# Shaping a nanobody against a centipede lipid-recognition protein

The target was an MD-2-related lipid-recognition domain-containing protein from Strigamia maritima, possibly a single domain of it: MASKTFSFFALAIIAVFIHSGHADLQYTDCGSKTGTLEKVDMIPPCVTEVCTLPSGQNVTIKLTFKSNEVAKSVTAVVHGLIGGLPFPFPLPNPNACQDSGLTCPLQASTEYQYHEELPILSSYPKLAVTIKYELVDENKEDIVCVEIPSQIK

The starting binder was a nanobody, numbered here sequentially rather than by an antibody scheme: QVQLQESGGGLVQPGGSLRLSCAASGDTKNVLYFGWYRQAPGHQRELVAVKITGFAPIYTESVKGRFTISRDNARKMVYLQMNSLKPEDTAVYYCNALKQIEREDYLTNQHYWGQGTQVTVSS

Predicted structure:
């Protein structure tokens, strides 16, 4: 039986990422350019490799990162990758400089903790989706880019 | 298993219009979207348009404003209205469906393809 469940997969492997996350949240850096992504958290927490996004509710996304640049403004852009295609997931507040834990302008060599609510509209079908979450600067360059394998249930 | 049958391709002069149709049959439960792709000789298959319920359609940039995807869920049909056709639109057009597969703990996706219909834009 190869069912070491992903939520408990290989304690030895999980220990590698206790500090990058105690949960089984799996993510990929999709092109962070002017920042270094340090930690990704979600509320409610991911307990498997594929995060569950509950239909009709908000999910809180938290990104901890170090900015390697002075950034005058920061915009959050979210897409759901469905079959590899990027469908927009609108944020109520795409301005990360307001009410998202950031103080703009961002300073170089400085750590920040970003948070925001991502609405999972009840009109969205139940499907496999990878959440692509970008924080972009005033030049439309990615400060951080993260992809989180997920499902809407 | 979803079967897709395209129709409506043909030869048309530049500036002309065509409407492609795709009929879906078989087990279409949990089909999340239909889309159109195209493949010109010597090129990779590329996205043209896709529509999924709850989201705005996506178009490749070269066809935006000229092509319109639509679907009729009751008839299990998807359409591509192609206006202001250009020679670079010449390709085999494929209907595509994405069907969701429910697993115990997660969802996965399966693509299905039609056989294709030729669109040729030349004088």
């Amino acid at each position: 039986m190869a069912s070491k469940t992903f939520s408990f997969f290989a304690l030895a492997i999980i220990a590698v990422f206790i500090h990058s996350g105690h949960a089984d949240l799996q993510y990929t850096d999709c092109g962070s350019k002017t920042g270094t992504l340090e930690k990704v958290d979600m509320i409610p927490p991911c307990v498997t490799e594929v995060c569950t996004l509950p239909s009709g509710q908000n999910v809180t996304i938290k990104l901890t990162f170090k900015s390697n640049e002075v950034a005058k403004s920061v915009t959050a852009v979210v897409h759901g990758l469905i079959g590899g295609l990027p469908f927009p997931f609108p944020l109520p507040n795409p301005n990360a400089c307001q009410d998202s834990g950031l103080t703009c302008p961002l300073q170089a060599s400085t750590e920040y903790q970003y948070h925001e609510e991502l609405p999972i509209l009840s009109s969205y079908p139940k499907l496999a989706v990878t959440i692509k979450y970008e924080l972009v600067d005033e030049n439309k360059e990615d400060i951080v880019c993260v992809e989180i394998p997920s499902q809407i249930k | 298993q979803v079967q897709l049958q395209e129709s409506g391709g043909g030869l048309v002069q530049p500036g002309g219009s065509l409407r492609l149709s795709c009929a879906a049959s078989g087990d279409t439960k949990n089909v999340l979207y239909f889309g159109w792709y195209r493949q010109a000789p010597g090129h990779q298959r590329e996205l043209v348009a896709v529509k999924i319920t709850g989201f705005a359609p996506i178009y490749t940039e070269s066809v935006k404003g000229r092509f319109t995807i639509s679907r009729d869920n009751a008839r299990k049909m998807v359409y591509l209205q192609m206006n202001s056709l250009k020679p670079e639109d010449t390709a085999v057009y494929y209907c595509n469906a994405l069907k969701q597969i429910e697993r115990e703990d997660y969802l996965t996706n399966q693509h299905y393809w039609g056989q294709g219909t030729q669109v040729t834009v030349s004088s």

The target site comprised strand residues Ile82, Leu85, Pro86, Phe87, Pro88, Leu127, Ala128, Gln151, Ile152 and Lys153, and loop residues Gly83, Phe89, Ser123, Tyr124, Pro125 and Lys126.

Every structure and binding effect described here came from computation, not experiment. All swaps were in the binder, and each mutant was built from and compared with the best design so far, called the reference.

## F55I+L98I+L107Y

The starting design had no reliable pose, so Phe55 in CDR2 and Leu98 and Leu107 in CDR3 had no assignable partners. The predicted binding verdict on F55I+L98I+L107Y: worsened. The mutant could not be placed reliably either, leaving no contacts to explain the loss.

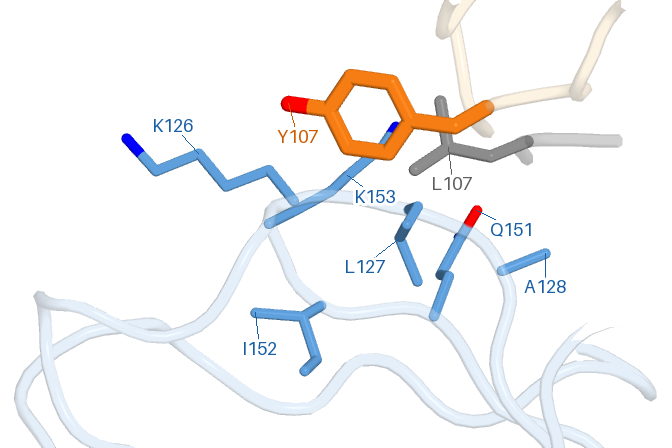
L107Y near target Lys126, Leu127, Ala128, Gln151 and Lys153, with the old side chain gray, the new one orange and target residues blue. In every panel, a dashed line is a polar contact in that particular model; the discussion ignores those that don't recur across predictions.

## H111N

His111, in CDR3, likewise had no known partner. For binding the target, H111N was predicted to leave the binder on par with the reference. The pose stayed uncertain, and the swap was dropped.

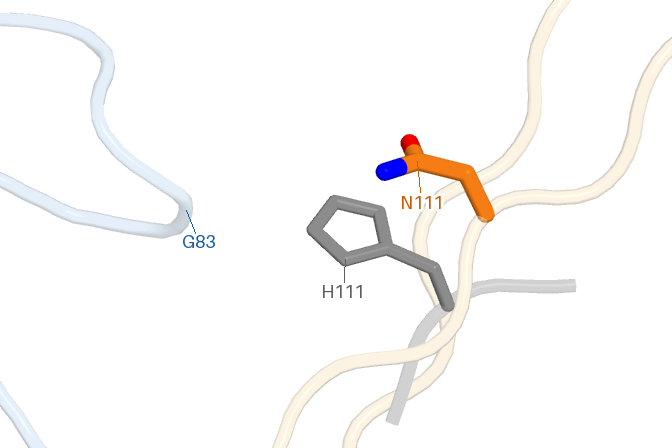
H111N beside target Gly83.

## N109Q

Asn109, also in CDR3, had no defined contacts. If tested, N109Q was expected to come out ahead of the reference. A credible pose emerged, with Gln109 hydrogen-bonded to the backbone of target Gly83 and Ala128. Glutamine's extra methylene probably brought the amide within reach. This mutant became the reference.

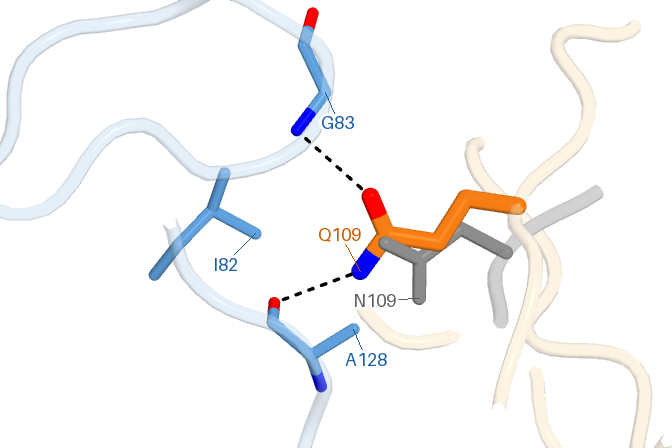
N109Q with target Ile82, Gly83 and Ala128.

## Y33V+A56V+D105R

Tyr33 in CDR1 packed against target Ile82 and Leu85, Ala56 in CDR2 grazed target Phe87, and Asp105 in CDR3 had no stable partner. The computed binding verdict on Y33V+A56V+D105R: steady.

Val33 only brushed Ile82, Val56 still grazed Phe87, and Arg105 skimmed target Gln151 and Lys153. The binder's Leu107 gained a backbone hydrogen bond to Gln151, while its Leu98 lost target Gly83 and its Gln100 lost a bond to the target's Lys126 backbone. Gains and losses may have cancelled, and the reference stood.

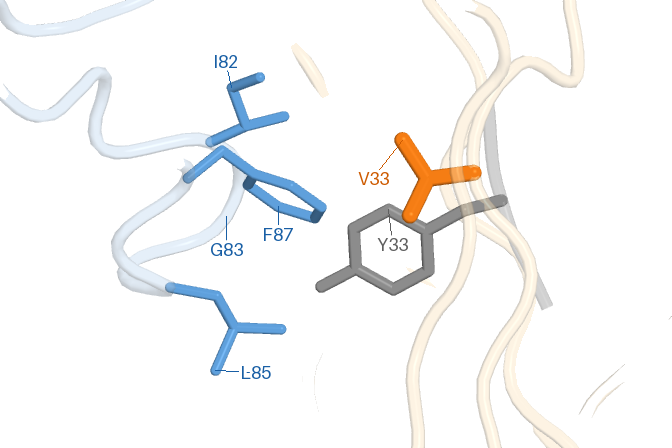
Y33V with target Ile82, Gly83, Leu85 and Phe87.

## A56F

Ala56 made only glancing contact with target Phe87. In modelled binding, A56F made the binder inferior to the reference and was discarded. No dependable pose remained. Since valine had been tolerated in the previous combination, a phenyl ring may simply have been too bulky here.

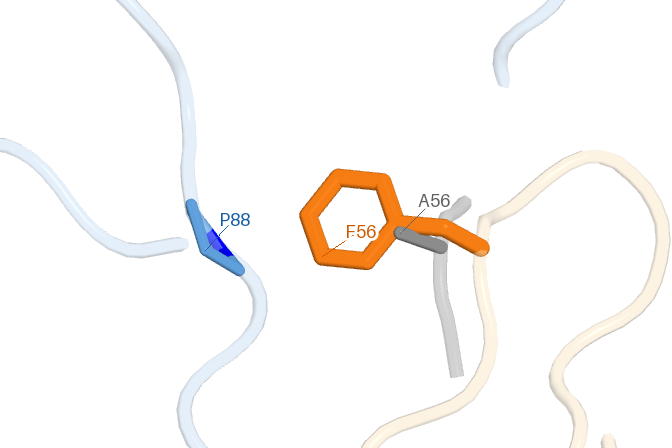
A56F laid onto the reference's pose, near target Pro88.

## I52L+I58M

In CDR2, Ile52 packed against target Ile82, Phe87 and Pro125, and Ile58 against Phe87. If tested, I52L+I58M was expected to finish far ahead of the reference.

Leu52 kept Phe87 and Pro125, and Met58 reached target Pro86 as well as Phe87, while both Leu52 and the binder's Phe55 lost Ile82. These contacts hardly explained so large a gain, although side chains without β-branching may have settled more easily around Phe87. Both swaps were carried forward, their separate contributions unknown.

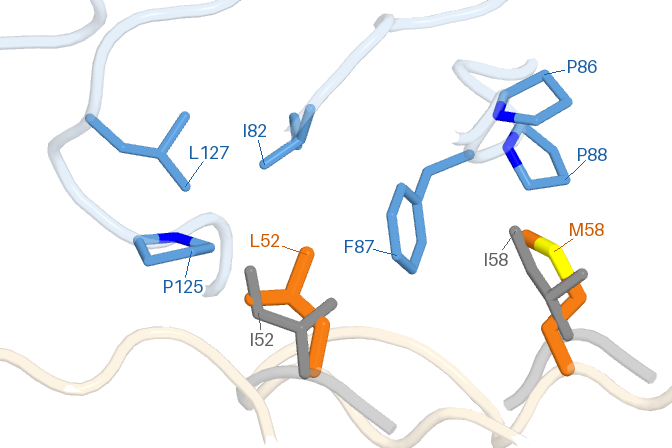
I52L+I58M with target Ile82, Pro86, Phe87 and Pro125.

## F55M

Phe55 lay against target Phe87, Phe89, Tyr124 and Pro125. The predicted binding verdict on F55M: greatly worsened. Met55 held Phe87 and Tyr124 but lost Phe89 and Pro125. A slender, flexible chain probably could not cover this ring-rich patch as an aromatic face did, and Phe55 stayed.

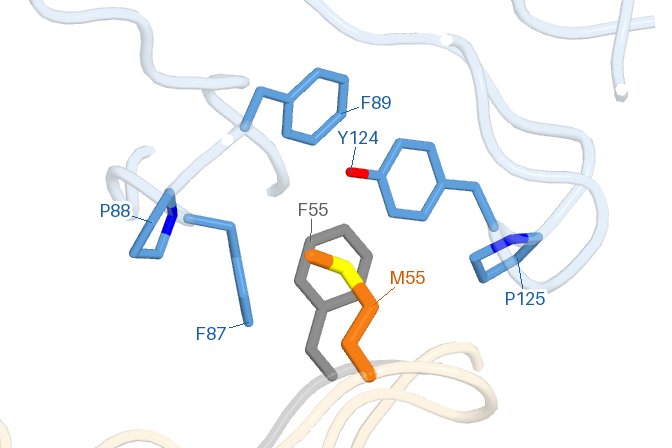
F55M with target Phe87, Phe89, Tyr124 and Pro125.

## Y33A+G54A+M58E

Tyr33 now rested on target Ile82, Leu85 and Phe87. Gly54 in CDR2 grazed target Ser123 and Tyr124, and Met58 covered Pro86 and Phe87. For binding the target, Y33A+G54A+M58E was computed to be inferior to the reference.

Ala33 had no lasting contact, Ala54 brushed Ser123 and Pro125, and Glu58 kept only Phe87. The binder's Leu52 traded Pro125 for Ile82, and its Leu107 gained a backbone bond to target Gln151. Removing a ring and setting a charge against nonpolar surface were both plausible costs. None of the swaps was kept.

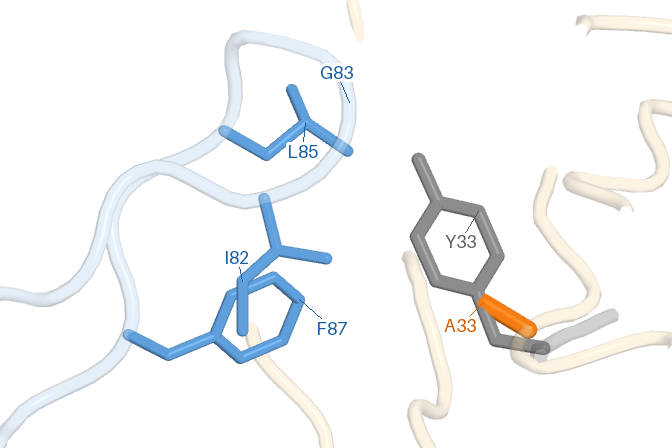
Y33A with target Ile82, Leu85 and Phe87.

## T53S+L98R+Q100P

Thr53 in CDR2 skimmed target Ser123 and Pro125, and Leu98 packed against target Ile82 and Gly83. Gln100 in CDR3 lay on target Leu127 and hydrogen-bonded to the backbone of Lys126 and Ala128. If tested, T53S+L98R+Q100P was expected to fall far behind the reference.

The pose became unreliable, and the mutant was dropped. Proline could not have reproduced glutamine's bonds, and arginine brought charge to a nonpolar contact, but neither effect was isolated.

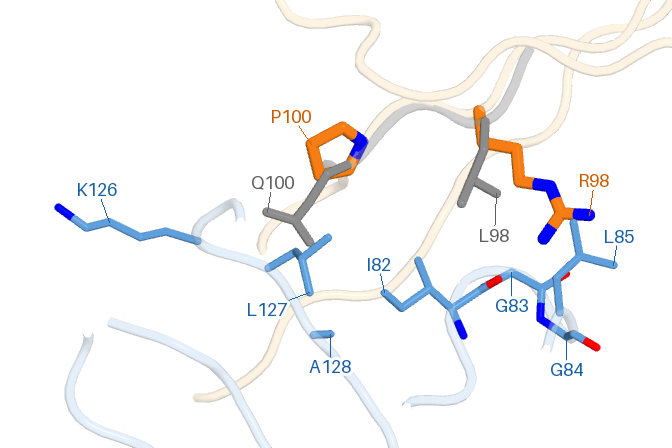
Q100P+L98R laid onto the reference's pose, with target Ile82, Gly83, Lys126, Leu127 and Ala128.

## L107Y

Leu107 packed against target Leu127 and Ala128. The modelled binding verdict on L107Y: improved.

Tyr107 extended that packing to target Lys126, Gln151 and Lys153 and formed a backbone hydrogen bond to Gln151. The binder's Asp105 gained backbone bonds to Gln151 and Lys153. The larger ring probably bridged these target segments and seated CDR3 against the strand. This became the reference, although the same swap had been part of the losing first mutant, with other swaps and a different background.

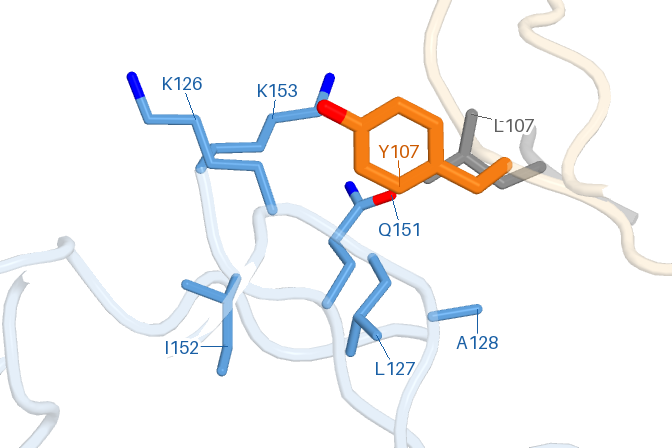
L107Y with target Lys126, Leu127, Ala128, Gln151 and Lys153.

## Y33L

Tyr33 spanned target Ile82, Leu85 and Phe87. In predicted binding, Y33L left the binder inferior to the reference and was set aside.

Leu33 reached only Phe87. The binder's Leu52 picked up Ile82, but its Leu98 lost Ile82 and Gly83, and its His111 lost a bond to the Gly83 backbone. Tyrosine apparently helped hold its neighbours in place. Valine had passed here earlier, but with accompanying swaps and before Tyr33 packed on Phe87.

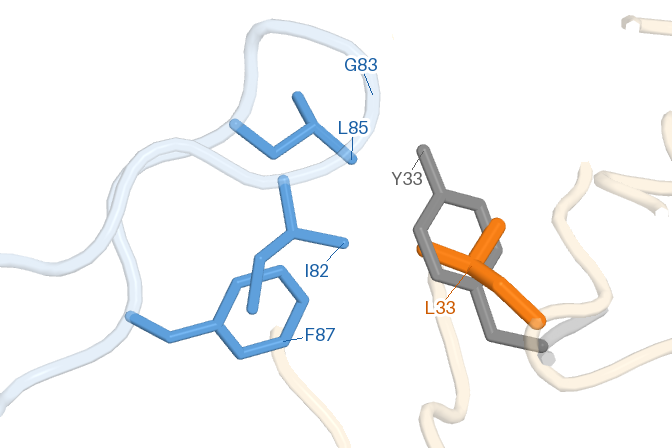
Y33L with target Ile82, Gly83, Leu85 and Phe87.

## G54N+D105E+Y107F

Gly54 brushed target Ser123 and Tyr124, Asp105 made backbone bonds to target Gln151 and Lys153, and Tyr107 bridged the Lys126–Ala128 stretch to those same residues. If tested, G54N+D105E+Y107F was expected to come out level with the reference, which was retained.

Asn54 added a hydrogen bond to the Ser123 backbone without evident net benefit. Glu105 and Phe107 preserved their predecessors' contacts, suggesting that the ring at 107 mattered more than its hydroxyl.

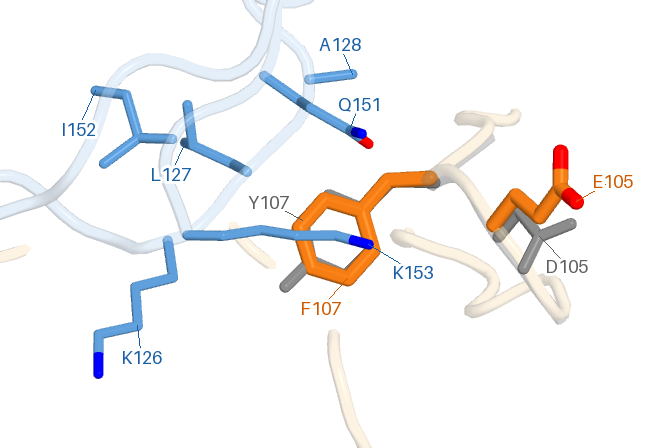
Y107F+D105E with target Lys126, Leu127, Ala128, Gln151 and Lys153.

## Y33R+L52F+Y107N

Tyr33 covered target Ile82, Leu85 and Phe87, Leu52 met target Phe87 and Pro125, and Tyr107 lay across target Lys126–Ala128, Gln151 and Lys153. The computed binding verdict on Y33R+L52F+Y107N: sharply worsened.

No trustworthy pose survived, and the swaps were discarded. Replacing both tyrosines with charged or small polar residues probably stripped away important packing, though crowding by Phe52 could also have contributed.

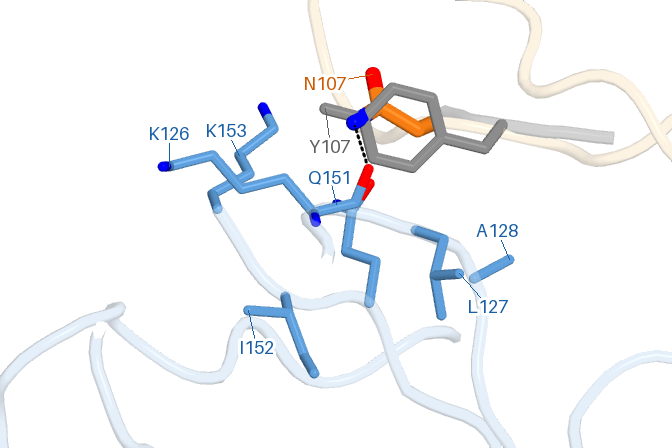
Y107N with target Lys126, Leu127, Ala128, Gln151 and Lys153.

## Y33F+L52F+L98I

Tyr33 and Leu52 had those same partners, and Leu98 touched target Ile82 and Gly83. For binding the target, Y33F+L52F+L98I was predicted to be far inferior to the reference.

Phe33 lost Phe87, Ile98 lost Ile82, and Phe52 added target Leu127. The binder's unchanged Phe55 came away from target Phe87, Phe89 and Tyr124. A larger residue at 52 may have displaced it, though no mutant tested that alone. Even these conservative swaps were not kept.

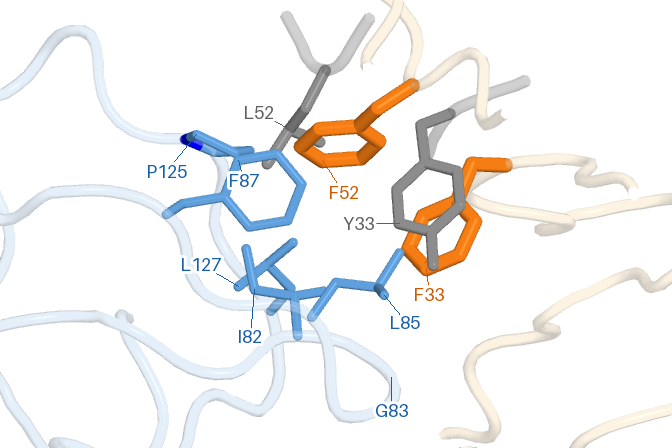
L52F+Y33F with target Ile82, Leu85, Phe87, Pro125 and Leu127.

## F55W+I101F+Y106I

Phe55 packed against target Phe87, Phe89, Tyr124 and Pro125. In CDR3, Ile101 had no stable partner and Tyr106 grazed target Gln151 and Lys153. If tested, F55W+I101F+Y106I was expected to come out ahead of the reference.

Trp55 kept phenylalanine's partners, added target Ile82 and Pro88, and hydrogen-bonded to the Pro88 backbone. Phe101 stayed out of steady contact, and Ile106 remained marginal. The binder's Glu102 and Asp105 formed salt bridges with Lys153, its Leu52 exchanged Pro125 for Ile82, and its Met58 lost target Pro86. Indole's broad face and NH donor offered a plausible explanation, but the CDR3 swaps may have helped indirectly. All three entered the reference.

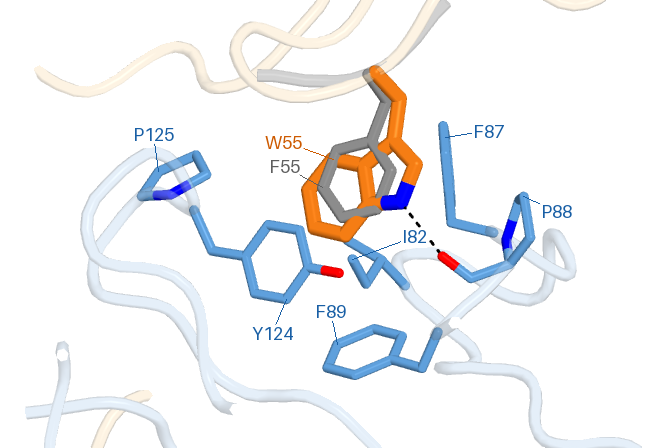
F55W with target Ile82, Phe87, Pro88, Phe89, Tyr124 and Pro125.

## D105G

Asp105 made backbone hydrogen bonds to target Gln151 and Lys153, plus its salt bridge to Lys153. The predicted binding verdict on D105G: steady. Gly105 lost the salt bridge but kept the backbone bonds, suggesting that the main chain did the useful work. The reference kept Asp105.

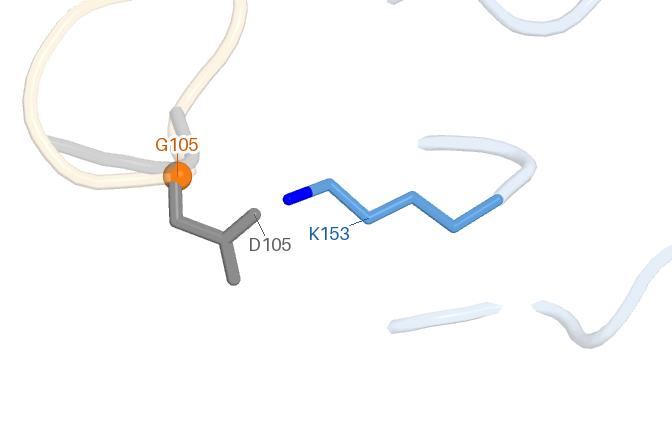
D105G beside target Lys153.

## The resulting design

The best design carried I52L+F55W+I58M+I101F+Y106I+L107Y+N109Q, had a confidently modelled interface and was predicted to bind far better than the start: QVQLQESGGGLVQPGGSLRLSCAASGDTKNVLYFGWYRQAPGHQRELVAVKLTGWAPMYTESVKGRFTISRDNARKMVYLQMNSLKPEDTAVYYCNALKQFEREDIYTQQHYWGQGTQVTVSS

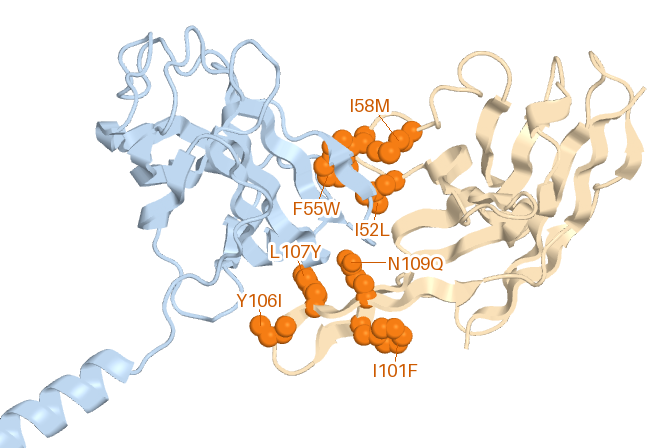
The final complex, with the target pale blue, the binder pale orange and side chains that differ from the start as orange spheres.

## What this target wants

The predictions favored broad nonpolar coverage around target Phe87. That meant a large aromatic at binder position 55, tyrosine at 33, and Leu52 and Met58 alongside. The binder's Leu98 covered target Ile82 and Gly83, and its framework Leu47 and CDR2 Val50 met target Leu85.

In CDR3, they favored tyrosine or phenylalanine at 107, spanning target Lys126–Ala128, Gln151 and Lys153. Hydrogen bonds to the target backbone came from the binder's Gln100 (to Lys126 and Ala128), Gln109 (to Ala128) and His111 (to Gly83). Position 105 tolerated varied side chains, and its charge appeared dispensable.

The predictions argued against methionine at 55, leucine at 33 and phenylalanine at 56. With less certainty, since these came only in combinations, they also disfavored phenylalanine at 52, proline at 100, asparagine at 107 and charged residues at 33, 58 or 98.